# Antibody Fv variants against a bacterial DUF6980 protein

The target was a bacterial DUF6980 domain-containing protein, of which this sequence may be a single domain.

Target sequence: MTDFCCDQMAYDLNQICDMHPDRGDCPDALIARVNGGYGIMIHDGGSSVTTIAFCPWCGTKLPTADISD

Starting Fv: VH: QVQLVQSGAEVKKPGASVKVSCKASGYTFTYYPMNWVRQAPRQGLEWMGMIFPFFGKTLYAQKFKDRVTMTRDTSTSTVYMELSSLRSEDTAVYYCARLYDKYASNGEDYWGQGTLVTVSS VL: DIVMTQTPLSLSVTPGQPASISCRSSESLLDFSGANDLYWYLHKPGQPPQLLIYLASNRDSGVPDRFSGSGSGTDFTLKISRVEAEDVGVYYCMQDLKTPYTFGGGTKVEIK

Predicted structure:
């Protein structure tokens, strides 16, 4: 089994900005893993994430996030 | 199953360059960054930098930025680390490593066997 | 750069006795997702470093349950409940929150 659904997902998750070492502050980083699922990061100075059901690049259905806090 | 196999030991003179290879197998090469870590005799571990094989993007520790170049060949699943202007303090064992990846579904840690580089006059 | 400070520098332990190693970071190691980006390695002579604990508290596959990690933020501890001869080597903590990734200075564990 592959660890990622596609090259673009693997790259986004694993890349690090030179000027923003914390991935959460990197404007080029798009995807976050949250509670066993996936989301698109809202770069608003906080930790906001909008959950997604499918990979935006390859269309593979993604595991759903655990919605319990 | 995952293997990282490095090129053999090197002996170099001060001022020379060395290029160490690391051939990956058993996993999707383009998915994971490859890190280089070294250890000089009786010293701790020191991270040198990484390369992201898919686009070839590199991040180097500032200490090495002017002297290190990391490249990859996706057709052979091989990364290279070249260190120039060698000094005696660059004598060390150099490791390639696919470090634990918290984004991978079964993120595991893999290291090459190490390459001894000796810099002596 | 995030500085990783390990104590003690060395331990000499009677077989079967516990050992405890401390690692402190100059900045919090909590990442965007709430995980602590802290790892423990054992480096034995003639071998590559071996991962023991990932994300502060999770044992890597095949690591004996006598190894445990704890802590959060800036203060982390590796405990060995009963030290065995095979546990001899140098232990390192490492962070991958920010580049450059940095290691602690190491703790040499010996059997006396």
């Amino acid at each position: 089994m592959t660890d990622f659904c596609c090259d673009q997902m693997a790259y986004d998750l694993n890349q690090i900005c030179d000027m923003h070492p914390d991935r959460g502050d990197c404007p080029d980083a798009l995807i976050a893993r949250v509670n066993g699922g996936y989301g698109i990061m809202i770069h608003d100075g906080g930790s906001s994430v909008t959950t997604i059901a499918f990979c935006p690049w390859c269309g593979t259905k993604l595991p759903t996030a655990d919605i319990s806090d | 199953q995952v293997q990282l196999v490095q090129s053999g030991a090197e002996v170099k003179k001060p001022g020379a360059s060395v290029k160490v290879s690391c051939k990956a197998s058993g996993y999707t090469f383009t998915y994971y960054p490859m890190n280089w870590v070294r250890q000089a005799p009786r010293q701790g571990l020191e991270w040198m930098g990484m390369i992201f094989p898919f686009f070839g993007k590199t991040l180097y520790a500032q200490k090495f930025k002017d002297r290190v170049t990391m490249t990859r060949d996706t057709s052979t699943s091989t990364v290279y680390m070249e260190l120039s202007s060698l000094r005696s303090e660059d004598t060390a064992v150099y490791y390639c490593a696919r470090l634990y990846d918290k984004y991978a579904s079964n993120g595991e840690d893999y290291w090459g066997q190490g390459t001894l580089v000796t810099v002596s006059s | 750069d995030i500085v990783m400070t390990q104590t003690p520098l060395s331990l000499s332990v009677t077989p079967g006795q516990p050992a405890s190693i401390s690692c402190r970071s100059s900045e919090s190691l909590l990442d965007f997702s709430g995980a602590n980006d802290l790892y423990w390695y054992l480096h034995k002579p003639g071998q590559p470093p071996q991962l023991l604990i990932y994300l502060a508290s999770n044992r890597d596959s095949g690591v004996p349950d006598r190894f445990s990690g704890s802590g959060s933020g800036t203060d982390f501890t590796l405990k060995i409940s009963r030290v065995e001869a095979e546990d001899v080597g140098v232990y390192y903590c490492m962070q991958d929150l920010k580049t450059p990734y940095t290691f602690g200075g190491g703790t040499k564990v010996e059997i006396k």

The site combined helix, loop and strand residues. The heavy chain mainly covered the target's N-terminal stretch, from Thr2 to Ile16, while the light chain reached Ile16, Pro21 and a patch around Gly24 and Met41. Numbering is sequential along each chain, without an antibody scheme.

All structures and binding changes were computed, not measured. Each round edited the reference, meaning the best design up to that point.

## Round 1: heavy-chain Y31N and light-chain F32T

Heavy-chain Tyr31 lay against target Thr2, Phe4, Cys6, Asp7 and Ala10, with a backbone hydrogen bond to Asn14. Light-chain Phe32 covered target Gly24, Met41, Ser47 and Val49. The predicted binding call for the pair was a loss, and neither edit was kept.

The variant could not be placed reliably. Replacing two rings with small polar groups probably removed packing, though neither edit could be blamed alone.

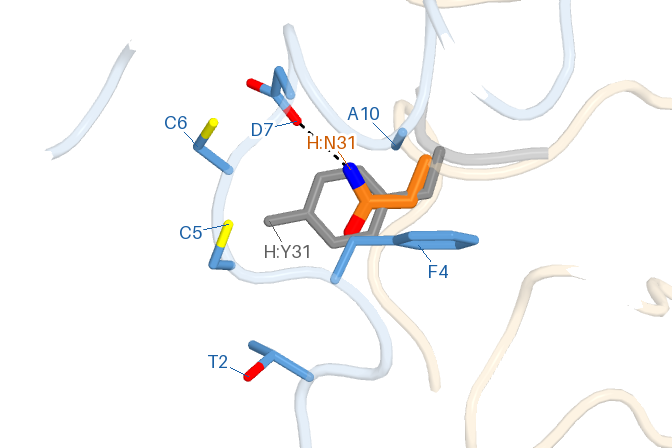
Heavy-chain Y31N near target Phe4, Asp7 and Ala10, with the old side chain gray, the new one orange and target residues blue. In every panel, a dashed line is a polar contact in that particular model; the description keeps to bonds found in a majority of the models.

## Round 2: heavy-chain Y103H and S105P

Heavy-chain Tyr103 touched target Phe4 and Leu13 and made a backbone hydrogen bond to Arg33. Heavy-chain Ser105 hydrogen-bonded to target Asp3. This variant was predicted to bind better and became the reference.

His103 touched target Leu13 and hydrogen-bonded to its backbone, while Pro105 rested on target Met1, Asp3 and Phe4. Between them, heavy-chain Ala104 gained a backbone hydrogen bond to target Arg33. Proline may have stiffened CDR-H3 while histidine added a polar anchor, but their contributions were not separated.

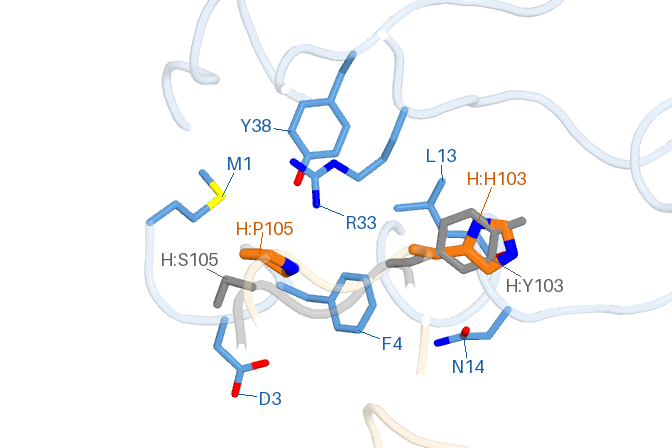
Heavy-chain Y103H and S105P near target Met1, Asp3, Phe4, Leu13 and Arg33.

## Round 3: heavy-chain Y32M and light-chain F32K

Heavy-chain Tyr32 contacted target Asp3 and Phe4, hydrogen-bonding to the former. Light-chain Phe32 sat on target Gly24, Ala32, Met41, Ser47 and Val49. The computed verdict was a large impairment, so the reference stood.

No dependable binding geometry emerged. Methionine lacks tyrosine's hydroxyl, and lysine brings charge to a mostly nonpolar patch; either or both could have been responsible.

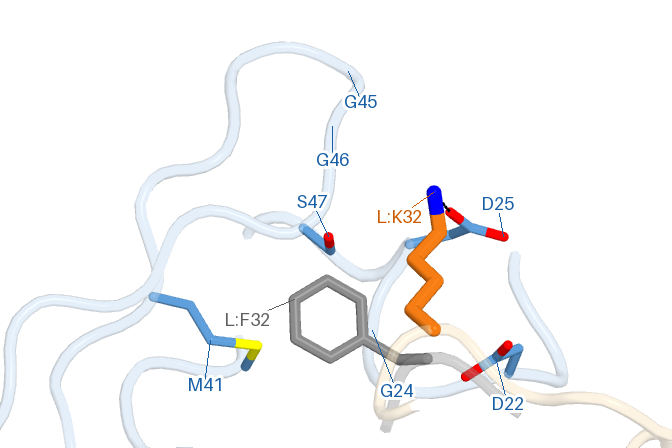
Light-chain F32K near target Gly24, Met41 and Ser47.

## Round 4: light-chain F32Y

This edit added a hydroxyl to the CDR-L1 ring on the target's Met41 patch. By prediction, it probably made little difference to binding, and it was not kept.

Tyrosine retained target Gly24, Ala32 and Met41, gained Arg23 and lost Ser47 and Val49, apparently an even trade.

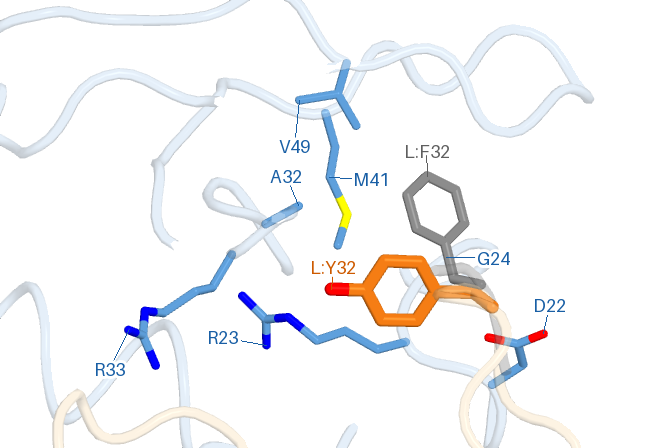
Light-chain F32Y near target Arg23, Gly24, Ala32 and Met41.

## Round 5: heavy-chain Y31K

In the reference, heavy-chain Tyr31 contacted target Asp3, Phe4, Cys6, Asp7 and Ala10. Lysine greatly weakened predicted affinity and was dropped.

The modelled complex was too uncertain to read contacts from. The two nearby aspartates apparently could not compensate for losing the ring's broad face.

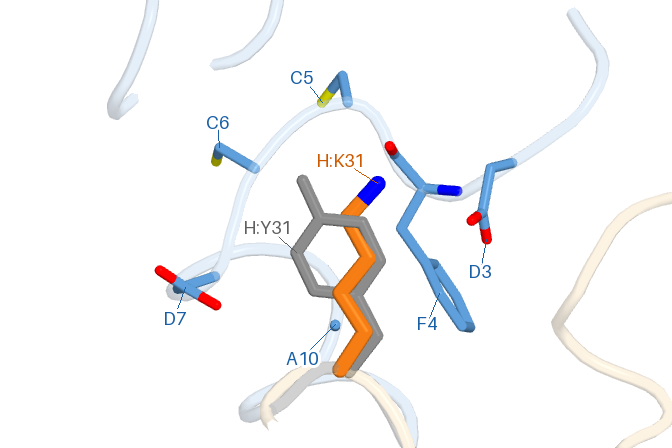
Heavy-chain Y31K, laid onto the earlier design's pose, near target Asp3, Phe4 and Asp7.

## Round 6: heavy-chain F52L

Heavy-chain Phe52, in CDR-H2, leaned on target Asn14 and Gln15. With leucine there, affinity was expected to rise, and the variant became the reference.

Leucine touched the same two residues, while light-chain Thr99 gained a backbone-to-backbone hydrogen bond with target Pro21. The smaller side chain may have let the Fv settle differently, as the local contacts alone did not explain the gain.

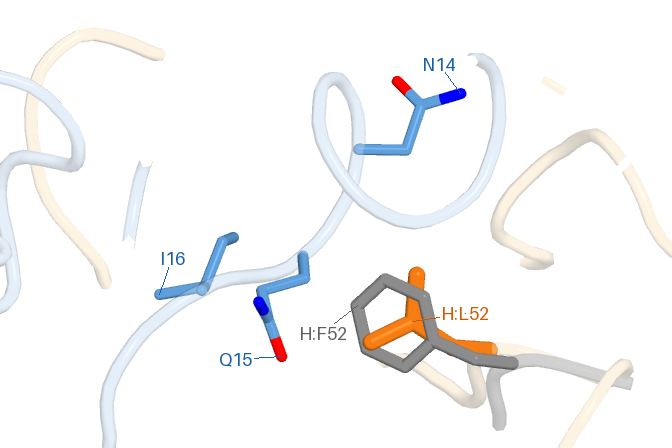
Heavy-chain F52L near target Asn14, Gln15 and Ile16.

## Round 7: heavy-chain Y31F and light-chain F32Y

These edits removed a hydroxyl from the heavy-chain ring beside target Phe4 and Asp7 and added one to the light-chain ring on target Met41. The predicted binding call was essentially no change, and the reference stayed.

Heavy-chain Phe31 preserved tyrosine's contacts, suggesting that the ring mattered more than its hydroxyl. Light-chain Tyr32 lost target Ser47 and Val49, and the bond from light-chain Thr99 to target Pro21 disappeared.

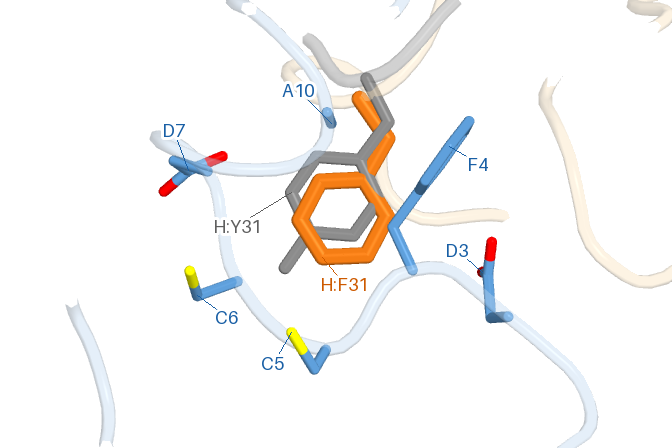
Heavy-chain Y31F near target Phe4, Cys6, Asp7 and Ala10.

## Round 8: heavy-chain Y31M

Methionine replaced the CDR-H1 tyrosine lying between target Asp3 and Ala10. This variant bound worse in the model and was set aside.

Met31 still reached target Phe4, Cys6 and Ala10 but lost Asp3, Asp7 and the backbone hydrogen bond to Asn14. Hydrophobicity without a flat ring seemed insufficient.

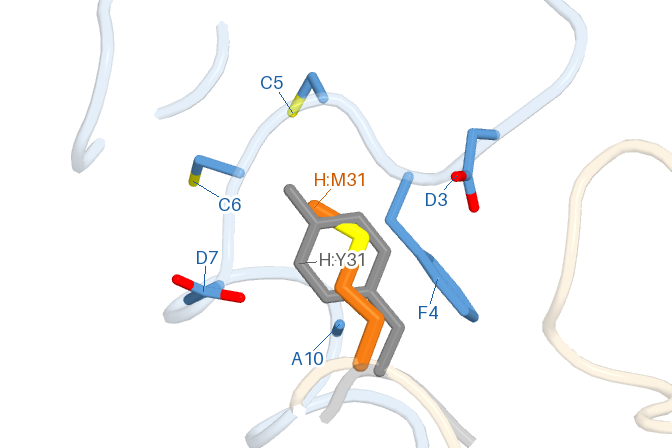
Heavy-chain Y31M near target Phe4, Cys6 and Ala10.

## Round 9: light-chain L97K

Light-chain Leu97, in CDR-L3, rested against target Asp22. The computed verdict on lysine was a large improvement, and it entered the reference.

Lys97 kept that contact and added a salt bridge to the same aspartate. The gain probably came from giving the carboxylate a positive partner in place of a nonpolar neighbour.

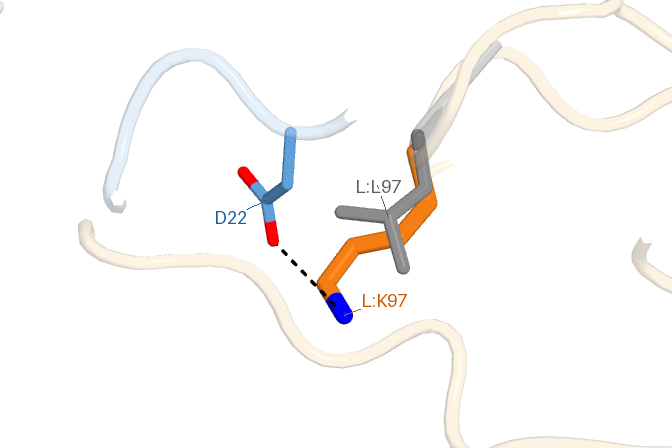
Light-chain L97K beside target Asp22.

## Round 10: heavy-chain L52R

Heavy-chain Leu52 now touched target Tyr11 and Asn14. Arginine was predicted to impair binding severely, so leucine stayed.

Arg52 hydrogen-bonded to target Gln15 and the backbones of Tyr11 and Asn14. However, heavy-chain Tyr31 and His103 lost hydrogen bonds to target Asp7 and Tyr38, respectively, and heavy-chain Lys57 lost its salt bridge to target Asp18. Accommodating a long, charged side chain likely cost more than the new bonds returned.

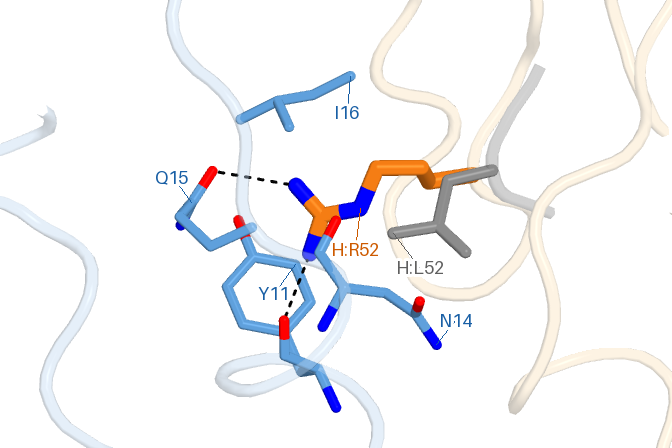
Heavy-chain L52R near target Tyr11, Asn14 and Gln15.

## Round 11: heavy-chain Y31E

Heavy-chain Tyr31 packed as before and, in this reference, also hydrogen-bonded to target Asp7. Glutamate sharply weakened modelled affinity and was not kept.

The variant had no trustworthy placement. Repulsion from target Asp3 and Asp7 plausibly compounded the loss of the ring.

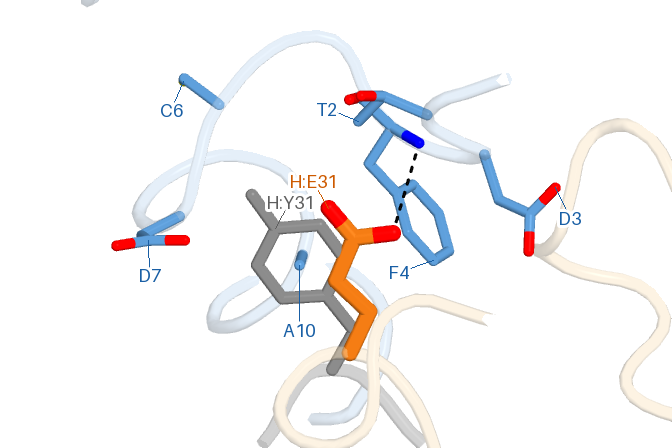
Heavy-chain Y31E near target Asp3, Phe4 and Asp7.

## Round 12: heavy-chain A104S

Heavy-chain Ala104 touched target Phe4 and made a backbone hydrogen bond to Arg33. With serine there, affinity was expected to hold steady, and alanine was retained.

Both interactions persisted, and the added hydroxyl appeared to find no partner.

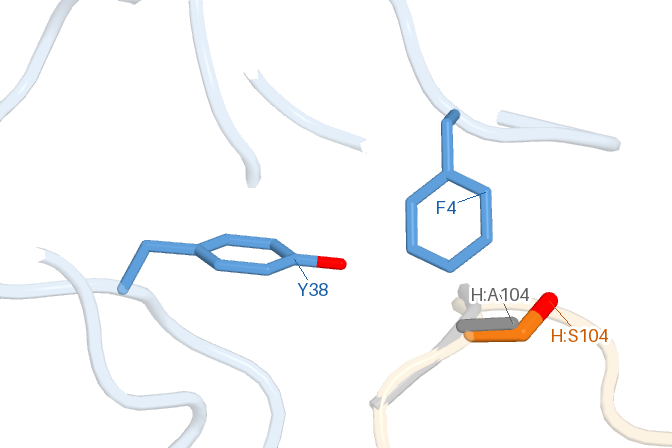
Heavy-chain A104S near target Phe4 and Tyr38.

## Round 13: heavy-chain N106H

Heavy-chain Asn106, in CDR-H3, only grazed target Thr2. The predicted binding call for histidine was no appreciable change, leaving the reference in place.

His106 made fuller contact with that threonine, which was probably too peripheral to matter.

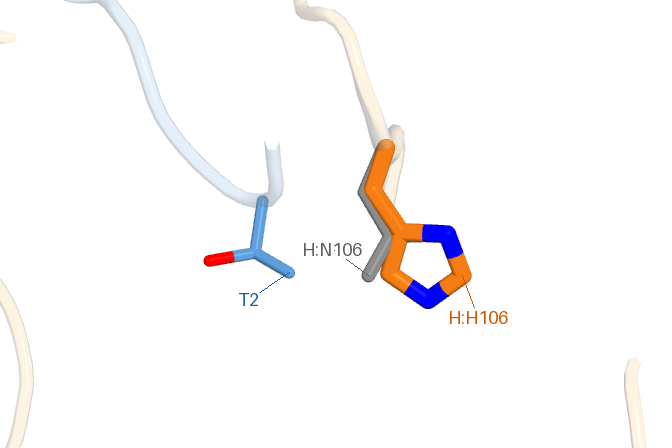
Heavy-chain N106H beside target Thr2.

## Round 14: heavy-chain Y31R

Arginine replaced the heavy-chain tyrosine that contacted target Asp3 and Asp7 as well as Phe4, Cys6 and Ala10. The variant was predicted to bind worse and was dropped.

Arg31 formed salt bridges with both aspartates and still touched the other three residues. Elsewhere, heavy-chain Lys57 lost its salt bridge to target Asp18, and light-chain Lys97 lost packing against target Asp22. Local charge pairing seemingly did not repay the missing ring and these distant losses.

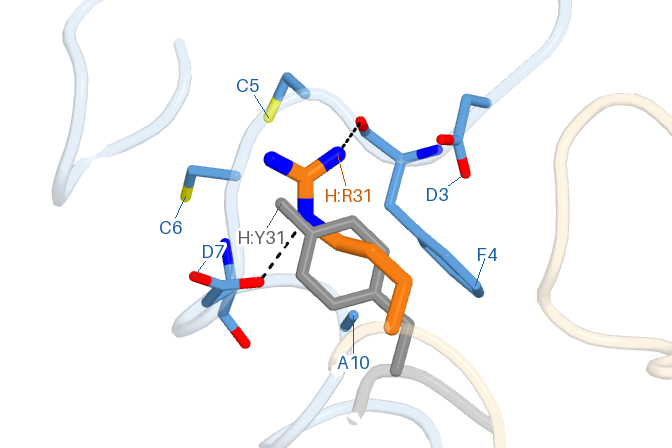
Heavy-chain Y31R near target Asp3, Phe4 and Asp7.

## Round 15: light-chain F32Y

Light-chain Phe32 still covered target Gly24, Ala32, Met41, Ser47 and Val49, now in a reference carrying heavy-chain Leu52 and light-chain Lys97. The computed verdict on tyrosine was an impairment, so phenylalanine stayed.

Light-chain Tyr32 hydrogen-bonded to target Arg23 but again lost Ser47 and Val49. Light-chain Lys97 also lost packing against target Asp22, and heavy-chain His103 its backbone hydrogen bond to target Tyr38. These additional losses may explain why a previously neutral edit carried a cost here.

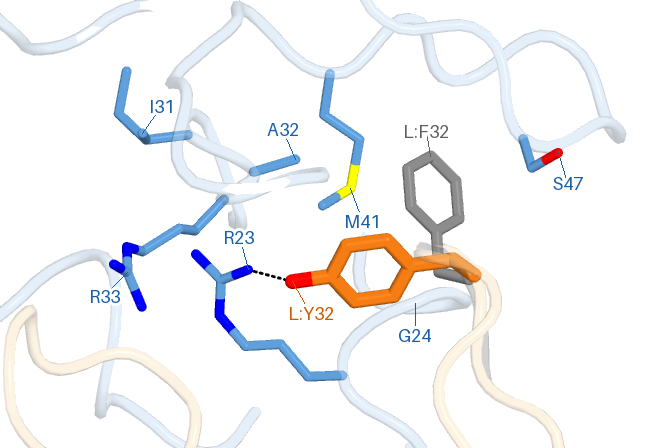
Light-chain F32Y near target Arg23, Gly24, Met41 and Ser47.

## The final design

The best design carried heavy-chain F52L, Y103H and S105P with light-chain L97K. It was predicted to bind far better than the start, with a confidently modelled interface.

Final Fv: VH: QVQLVQSGAEVKKPGASVKVSCKASGYTFTYYPMNWVRQAPRQGLEWMGMILPFFGKTLYAQKFKDRVTMTRDTSTSTVYMELSSLRSEDTAVYYCARLYDKHAPNGEDYWGQGTLVTVSS VL: DIVMTQTPLSLSVTPGQPASISCRSSESLLDFSGANDLYWYLHKPGQPPQLLIYLASNRDSGVPDRFSGSGSGTDFTLKISRVEAEDVGVYYCMQDKKTPYTFGGGTKVEIK

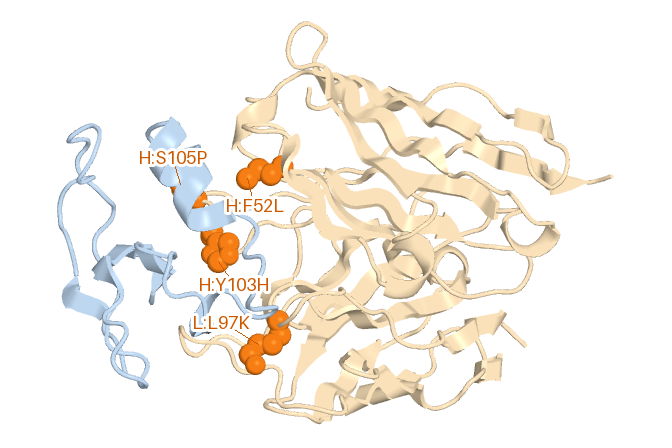
The final complex, with the target pale blue, the binder pale orange and the side chains that differ from the start as orange spheres.

## What this target wants from a binder

The predictions favored two aromatic anchors. One was heavy-chain position 31, against target Phe4, Cys6, Asp7 and Ala10, where tyrosine served and phenylalanine appeared tolerable in a paired edit. The other was light-chain Phe32 on the target's Met41 patch, where tyrosine was at best neutral.

They also favored lysine at light-chain 97 opposite target Asp22, a compact nonpolar leucine at heavy-chain 52 beside target Asn14, and heavy-chain His103 and Pro105 together against target Leu13 and the N-terminus. The edits at heavy-chain 104 and 106 offered no predicted gain.

The predictions disfavored charged or flexible replacements at heavy-chain 31, arginine at heavy-chain 52, and both paired edits that removed rings from CDR-H1 and CDR-L1. New hydrogen bonds or salt bridges did not ensure better predicted binding, particularly when established contacts elsewhere were lost.